Nanobody design against a DUF3764 family protein

The target was a DUF3764 family protein from an Ignavibacteriota bacterium.

Target sequence: MITIVFSHGVKDFTEWKKVYDANAEHRAKAGVNVTGLYQSVDDPNMVTIIGNVPSVEDFNNFNSDPELISEMQKAGVTGIPEVKILNKVE

Starting nanobody, numbered sequentially along the chain: EVQLVESGGGLVQPGGSLRLSCAASGGDSNIDNVGWFRQAPGKEREFVAAINASRGKTAYADSVKGRFTISADNSKNTAYLQMNSLKPEDTAVYYCAKYSGGFFDDWGQGTLVTVSS

Here is the predicted structure of the unmutated complex.
Amino acid sequence: MITIVFSHGVKDFTEWKKVYDANAEHRAKAGVNVTGLYQSVDDPNMVTIIGNVPSVEDFNNFNSDPELISEMQKAGVTGIPEVKILNKVE
Amino acid sequence: EVQLVESGGGLVQPGGSLRLSCAASGGDSNIDNVGWFRQAPGKEREFVAAINASRGKTAYADSVKGRFTISADNSKNTAYLQMNSLKPEDTAVYYCAKYSGGFFDDWGQGTLVTVSS
Repeated sequence: MITIVFSHGVKDFTEWKKVYDANAEHRAKAGVNVTGLYQSVDDPNMVTIIGNVPSVEDFNNFNSDPELISEMQKAGVTGIPEVKILNKVE
Repeated sequence: EVQLVESGGGLVQPGGSLRLSCAASGGDSNIDNVGWFRQAPGKEREFVAAINASRGKTAYADSVKGRFTISADNSKNTAYLQMNSLKPEDTAVYYCAKYSGGFFDDWGQGTLVTVSS
């Protein structure tokens, strides 16, 4: 089990959130368990997602799915995401 | 460093077909995760299609579904975009890009497609 911290910009959080919610089953089938969804205090269109996945391979497979890519482009994801892939120590 | 080079663009009449190529060389030239984007004059770059070749998965923008087909040939480190039933609205510079970590980070220089009678 590993932890992912994933941050990116969006054009419009409300529209992005609709697409995010619509993909809940897709995430669940991939073993992705989101533990928190956050907006930057200074920018509501800067989003951070924290979650757990079974392995780096599972994360890479989920994150490279062309259908997810298409949905994220439709949702207005912008910029280069910041990604941290973490082992829990304690 | 990976280098991506698009080719196959040109002038074509409405209803015609073109096949674009995206050849990868250098660094990590694996063509497993590739997308195509296009940018018309005065517009933002828009998503066209993406492929994950090792998993056999593809996705398309609604505006091109049924007309465009993305594919990849890893023995040649080349991805393709077959464009059929072309319309004047498809006129743009077409770019390929590799993606990883859910985002596109290696881009080609583009190839121009003009659809005009």

All structures and outcomes here came from computational prediction, and binding was never measured.

The first candidate, R55K in the binder's CDR2, left predicted binding unchanged. Arginine had lain against target N61 and hydrogen-bonded to it, whereas lysine only grazed it. That bond apparently mattered little, and the starting design remained the baseline.

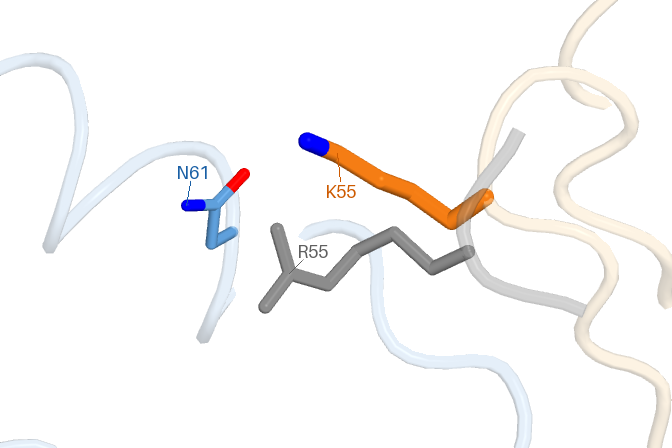
R55K beside target N61, with the old side chain gray, the new one orange and target residues blue. Throughout, dashed lines are the polar contacts of just the one model drawn; the text follows the consensus of the predictions, so the two can differ.

Y99W+G102Y, both in CDR3, scored about level with the baseline and was not kept. Tryptophan still rested on target S64 and I69 but lacked tyrosine's hydrogen bond to the S64 backbone. At binder position 102, a backbone bond with target N63 gave way to a ring lying against target F59, V83 and I85.

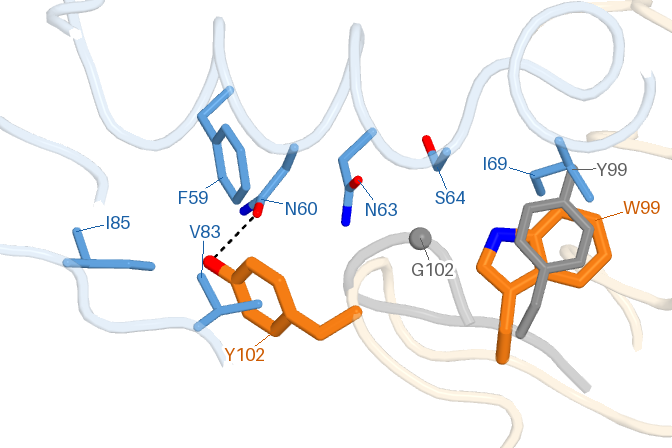
Y99W+G102Y with target F59, N63, S64, I69, V83 and I85.

Y99W alone also made no appreciable difference to predicted binding. The larger ring again covered target S64 and I69 without the hydrogen bond, and binder G101 and G102 lost their backbone bonds to target N63. Extra aromatic surface offered no evident advantage, so Y99 stayed.

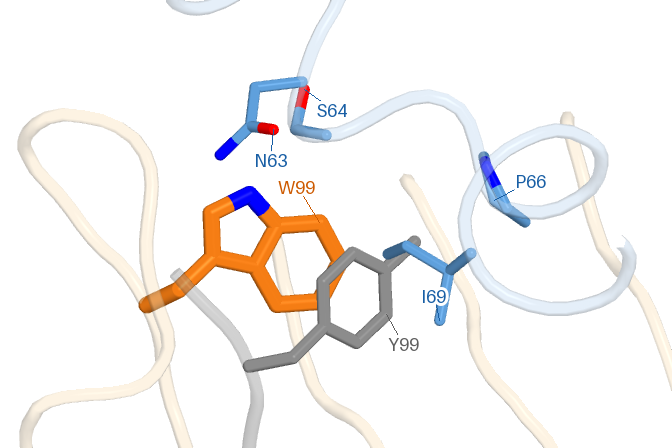
Y99W with target N63, S64, P66 and I69.

With N52Y+Y99F, predicted binding was essentially unchanged, although the nanobody shifted on the target. Both positions lost their hydrogen bonds to target S64. In CDR2, Y52 still met target P66, while F99 settled against target N60, N63 and S64. New bonds from binder N33 and Y60 may have offset the losses, which included the salt bridge from binder E44 to target K11. The baseline stood.

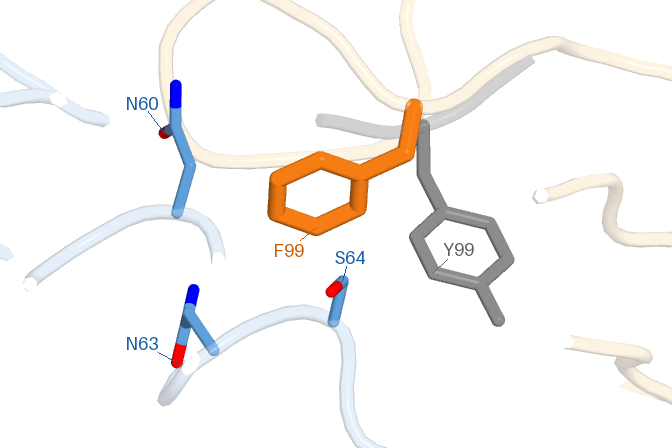
Y99F near target N60, N63 and S64, with the old binder overlaid on the new pose.

N33V+F103Y was superior by the score and became the baseline. In CDR1, valine brushed target I69 as well as S64, and in CDR3 tyrosine preserved phenylalanine's contacts with target I80 and P81. Nearby, binder N52 gained a bond to the target S64 backbone, Y99 switched its bond to the target N63 backbone, and the CDR3 glycines let go of N63. This rearrangement may have helped, but neither replacement could be credited separately.

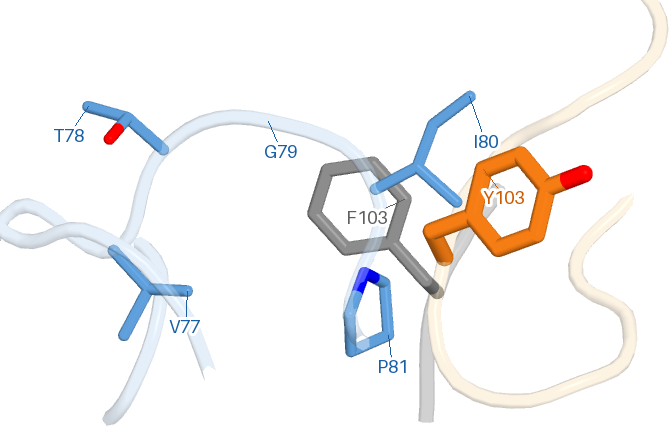
F103Y with target V77, T78, G79, I80 and P81.

Predicted binding fell sharply with R55P+A59R, both in CDR2, and the pair was dropped. Binder R55 had contacted target N61, and A59 had sat against target P66 and E67. No reliable binding arrangement emerged to explain the loss. Proline could have distorted the loop, or arginine could have crowded the space that alanine occupied.

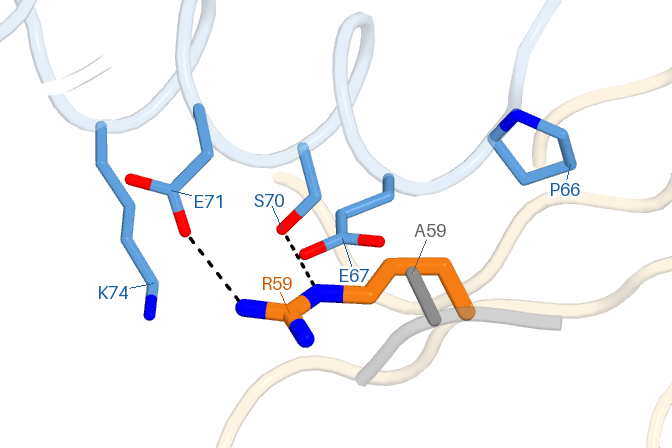
A59R with target P66, E67, S70, E71 and K74.

V33E+N52L was far inferior by the score and was set aside. Glutamate made no lasting contact where valine had brushed target S64 and I69. Leucine kept asparagine's contact with target P66 but could not reproduce its hydrogen bonds to S64. The nanobody moved, losing its framework contacts with target Q73 and K11. A charge near hydrophobic I69 and the missing bonds were both plausible causes.

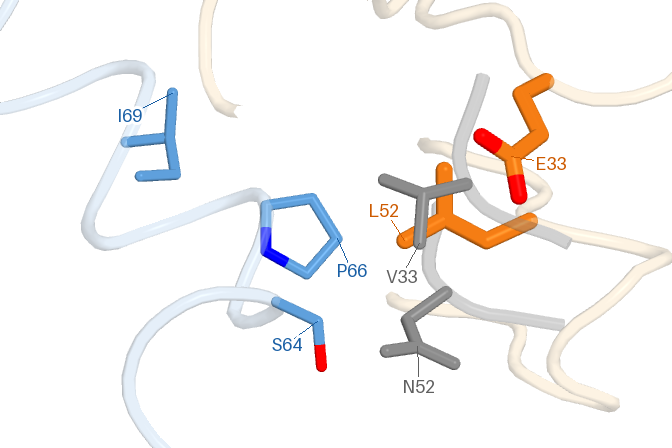
V33E+N52L with target S64, P66 and I69.

K57R+G102Y improved predicted binding and was carried forward. In CDR2, arginine kept lysine's salt bridge to target D65 and its contact with P66, while also lying along D65. Tyrosine reached target F59 and V83, a hydrophobic patch that glycine had left uncovered, and binder G101 regained its bond to target N63. Covering the patch was a plausible benefit, although G102Y had brought no net gain earlier alongside Y99W.

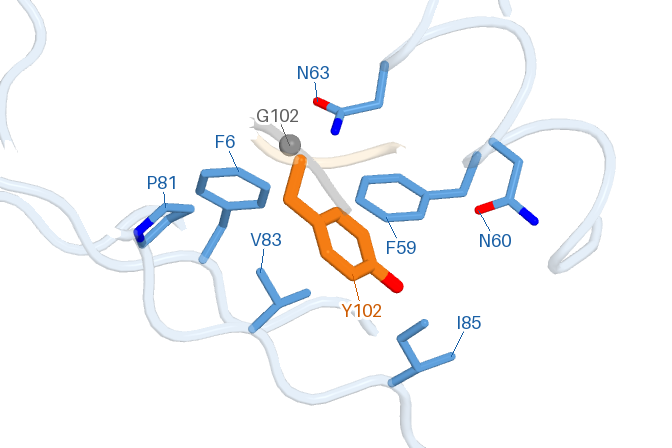
G102Y with target F6, F59, N60, N63, P81 and V83.

The CDR3 replacement G101N was superior by the score and joined the baseline. Glycine's backbone bond to target N63 disappeared, and asparagine made only glancing contact with target P81. Its neighbors, however, gained: binder Y99 added packing and another hydrogen bond with target N63, and Y102 bonded to target N60. The benefit therefore seemed indirect, perhaps from a less flexible loop that positioned the tyrosines better.

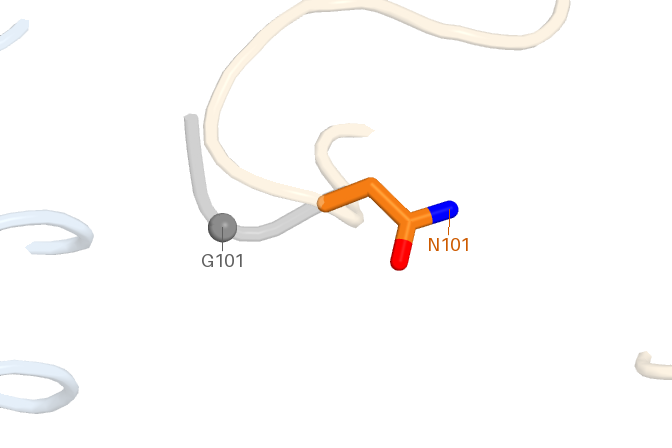
G101N with the old binder overlaid on the new pose and no target residue near enough to draw.

N52I+Y103M greatly reduced predicted binding and was discarded. Binder N52 had bonded to target S64 and rested on P66, while Y103 had covered target I80 and P81. The new complex was too uncertain for its contacts to be read. Isoleucine lacks a polar side chain and methionine lacks a ring, and either loss could have contributed.

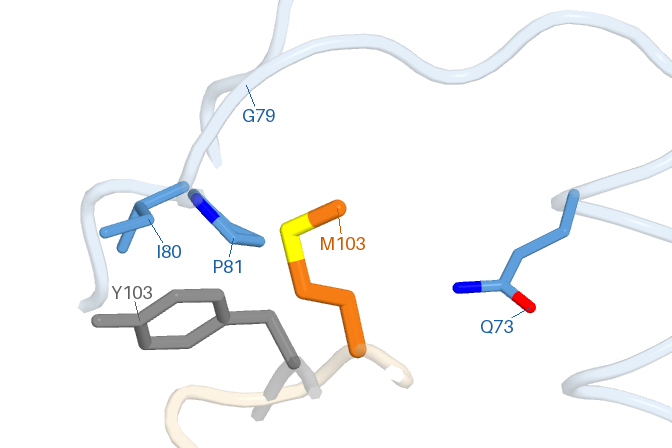
Y103M with target Q73, G79, I80 and P81.

The score placed A50I+Y102L far below the baseline, which was retained. In CDR2, isoleucine extended alanine's contact with target P66 to I69. Leucine touched target F6, F59, N63 and V83, as tyrosine had, but could not bond to N60, and binder Y99 loosened its hold on target N63. Hydrophobic contact alone seemed insufficient, though crowding at position 50 was also possible.

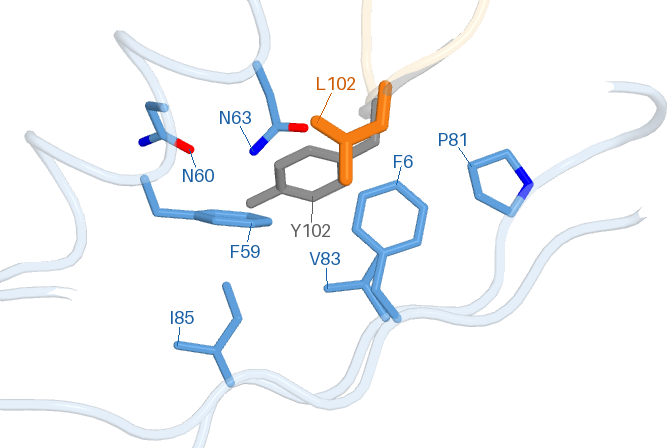
Y102L with target F6, F59, N60, N63 and V83.

R55K+Y102M was inferior by the score and was not adopted. Lysine again made only faint contact with target N61. Methionine reached target F59 and V83 but gave up tyrosine's contacts with F6 and N63 and its bond to N60, while binder Y99 lost a bond to N63. Since R55K had been neutral in the starting design, Y102M was the likelier cause.

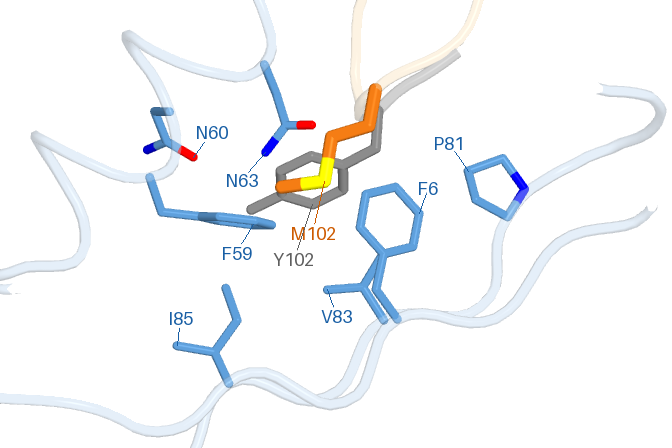
Y102M with target F6, F59, N60, N63 and V83.

R55H+R57Y likewise reduced predicted binding, leaving the baseline in place. Histidine scarcely reached target N61, where arginine had packed. Tyrosine held on to target P66 but lost the salt bridge to D65, and binder A50 and Y99 slipped off target P66 and S64, respectively. Removing the positive charge opposite D65 offered a reasonable, though not isolated, explanation.

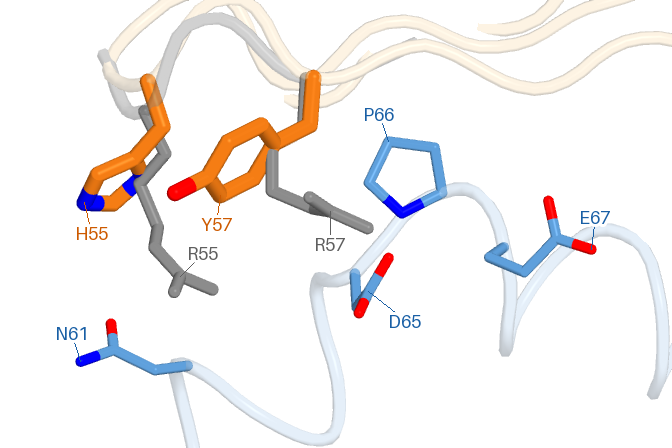
R55H+R57Y with target N61, D65, P66 and E67.

For V33F+Y103R, predicted binding dropped steeply, and neither replacement was kept. Phenylalanine pressed against target S64, P66 and I69, far more contact than valine had made, while arginine retained target P81 but not I80. Binder F37, A50 and R57 lost packing on target Q73, P66 and D65, respectively. The bulky ring at 33 may have displaced its neighbors, with arginine covering the hydrophobic I80 poorly.

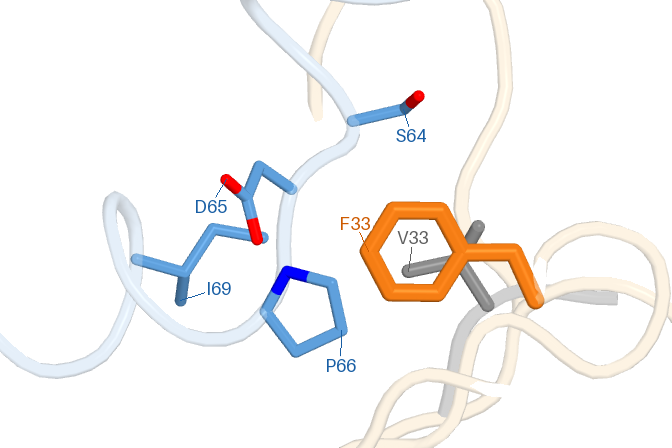
V33F with target S64, D65, P66 and I69.

R57Y+A59K proved much inferior by the score and was rejected. Tyrosine lay against target D65 and P66 without a salt bridge. Lysine kept alanine's contact with target P66 but lost E67, despite the complementary charge, and the framework contacts with target Q73 and K11 disappeared. The loss exceeded that of R55H+R57Y, suggesting that a long side chain fitted poorly at binder position 59.

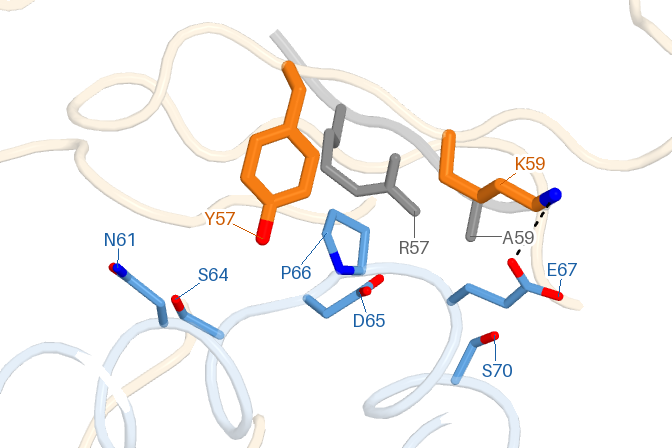
R57Y+A59K with target N61, D65, P66, E67 and S70.

Reverting with R57K left predicted binding about the same, so arginine stayed. Lysine preserved the salt bridge to target D65 and the contact with P66, losing only the additional packing along D65. Either positive side chain appeared adequate, which pointed to G102Y as the main source of the earlier K57R+G102Y gain.

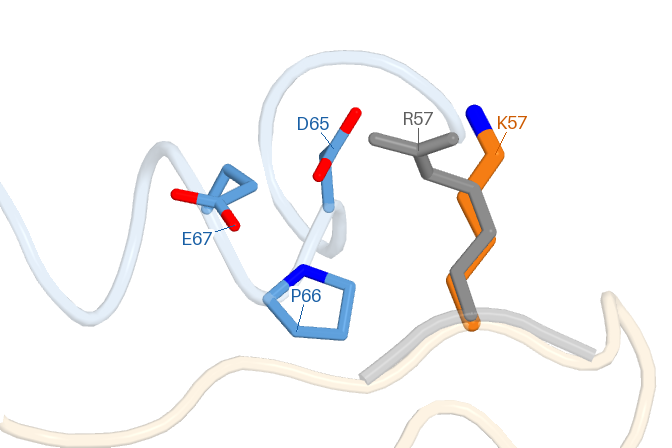
R57K with target D65, P66 and E67.

Y99F+Y102R brought a large reduction in predicted binding and was not retained. Phenylalanine still packed against target N63, S64 and I69, but tyrosine's bonds to N63 were gone. Arginine lay across target F59, V83 and I85 and made a backbone bond to N63, yet lost F6 and the bond to N60. Binder N52 also lost its bond to the target S64 backbone. A charge on the hydrophobic patch and a weakened polar network could both have been costly.

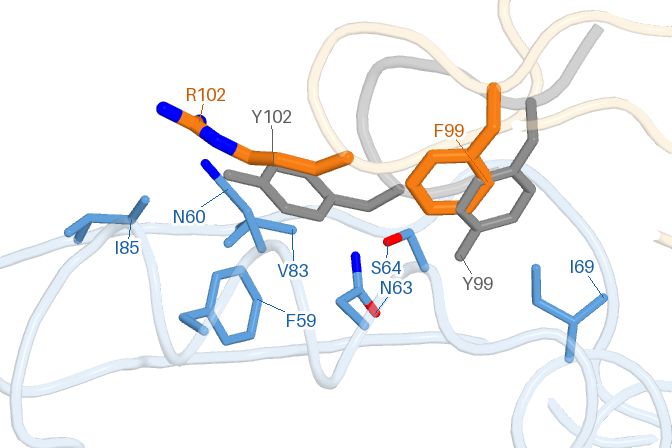
Y99F+Y102R with target F59, N60, N63, S64, I69, V83 and I85.

The single replacement A50S was inferior by the score, and alanine was kept. Its methyl group had packed against target P66, whereas serine only skimmed P66 and I69. A hydroxyl without a hydrogen-bond partner on the target probably suited this small nonpolar site less well.

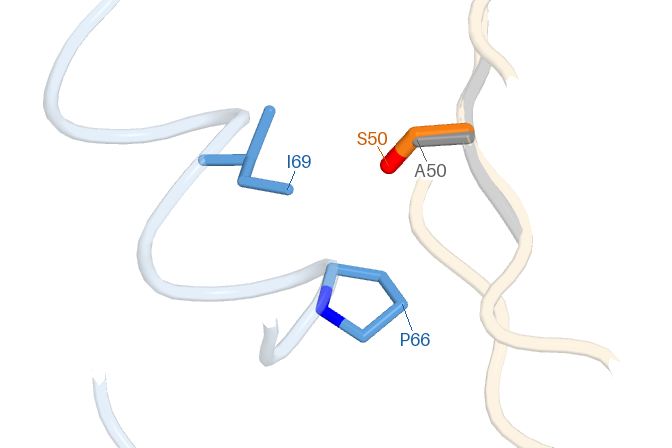
A50S with target P66 and I69.

Predicted binding was also reduced by T58I+Y103R, which was not adopted. In CDR2, threonine had grazed target P66 and E67, and isoleucine grazed only P66. Arginine maintained tyrosine's contacts with target I80 and P81, but binder N52 lost its bond to the target S64 backbone and R57 its packing on D65. The local contacts did not clearly explain the decline, although both candidates containing Y103R had fared poorly.

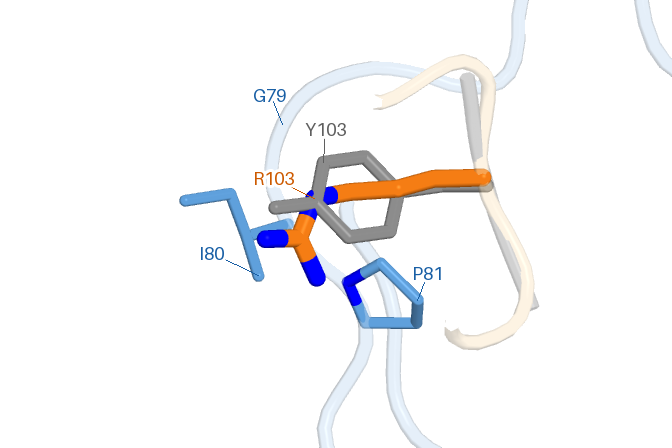
Y103R with target G79, I80 and P81.

The best design overall was N33V+K57R+G101N+G102Y+F103Y. It was far superior to the starting nanobody by the score, and its interface was predicted with confidence.

Final nanobody: EVQLVESGGGLVQPGGSLRLSCAASGGDSNIDVVGWFRQAPGKEREFVAAINASRGRTAYADSVKGRFTISADNSKNTAYLQMNSLKPEDTAVYYCAKYSNYYFDDWGQGTLVTVSS

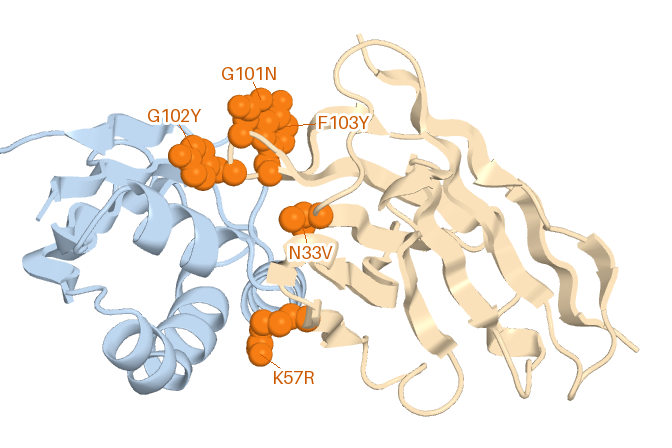
The whole final complex, with the target pale blue, the binder pale orange and the side chains that differ from the start as orange spheres.

The predictions favored a binder that gripped the target's helical surface from F59 to Q73 while covering the adjoining hydrophobic residues. In CDR3, they favored tyrosine at 102, with its ring on target F6, F59 and V83 and a hydrogen bond to N60, supported by asparagine at 101. Binder Y99 bonded to target N63, though tryptophan and phenylalanine had been tolerated in the starting design. Aromatic residues at binder 103 and 104 covered target I80 and P81, and I69, respectively.

Around target P66, the predictions favored alanine at binder 50 and 59, valine at 33, asparagine at 52 to bond with target S64, and arginine or lysine at 57 to pair with target D65. Binder 55 accepted lysine in place of arginine. Framework F37 and F47 against target Q73, and E44 opposite target K11, completed the interface but were never varied.

The clearest single replacement to avoid was serine at binder 50. Evidence from paired replacements also weighed against bulk at 33, 50 and 59, a negative charge at 33, aliphatic residues at 52, proline at 55, loss of the positive charge at 57, and nonaromatic residues at 102 or 103.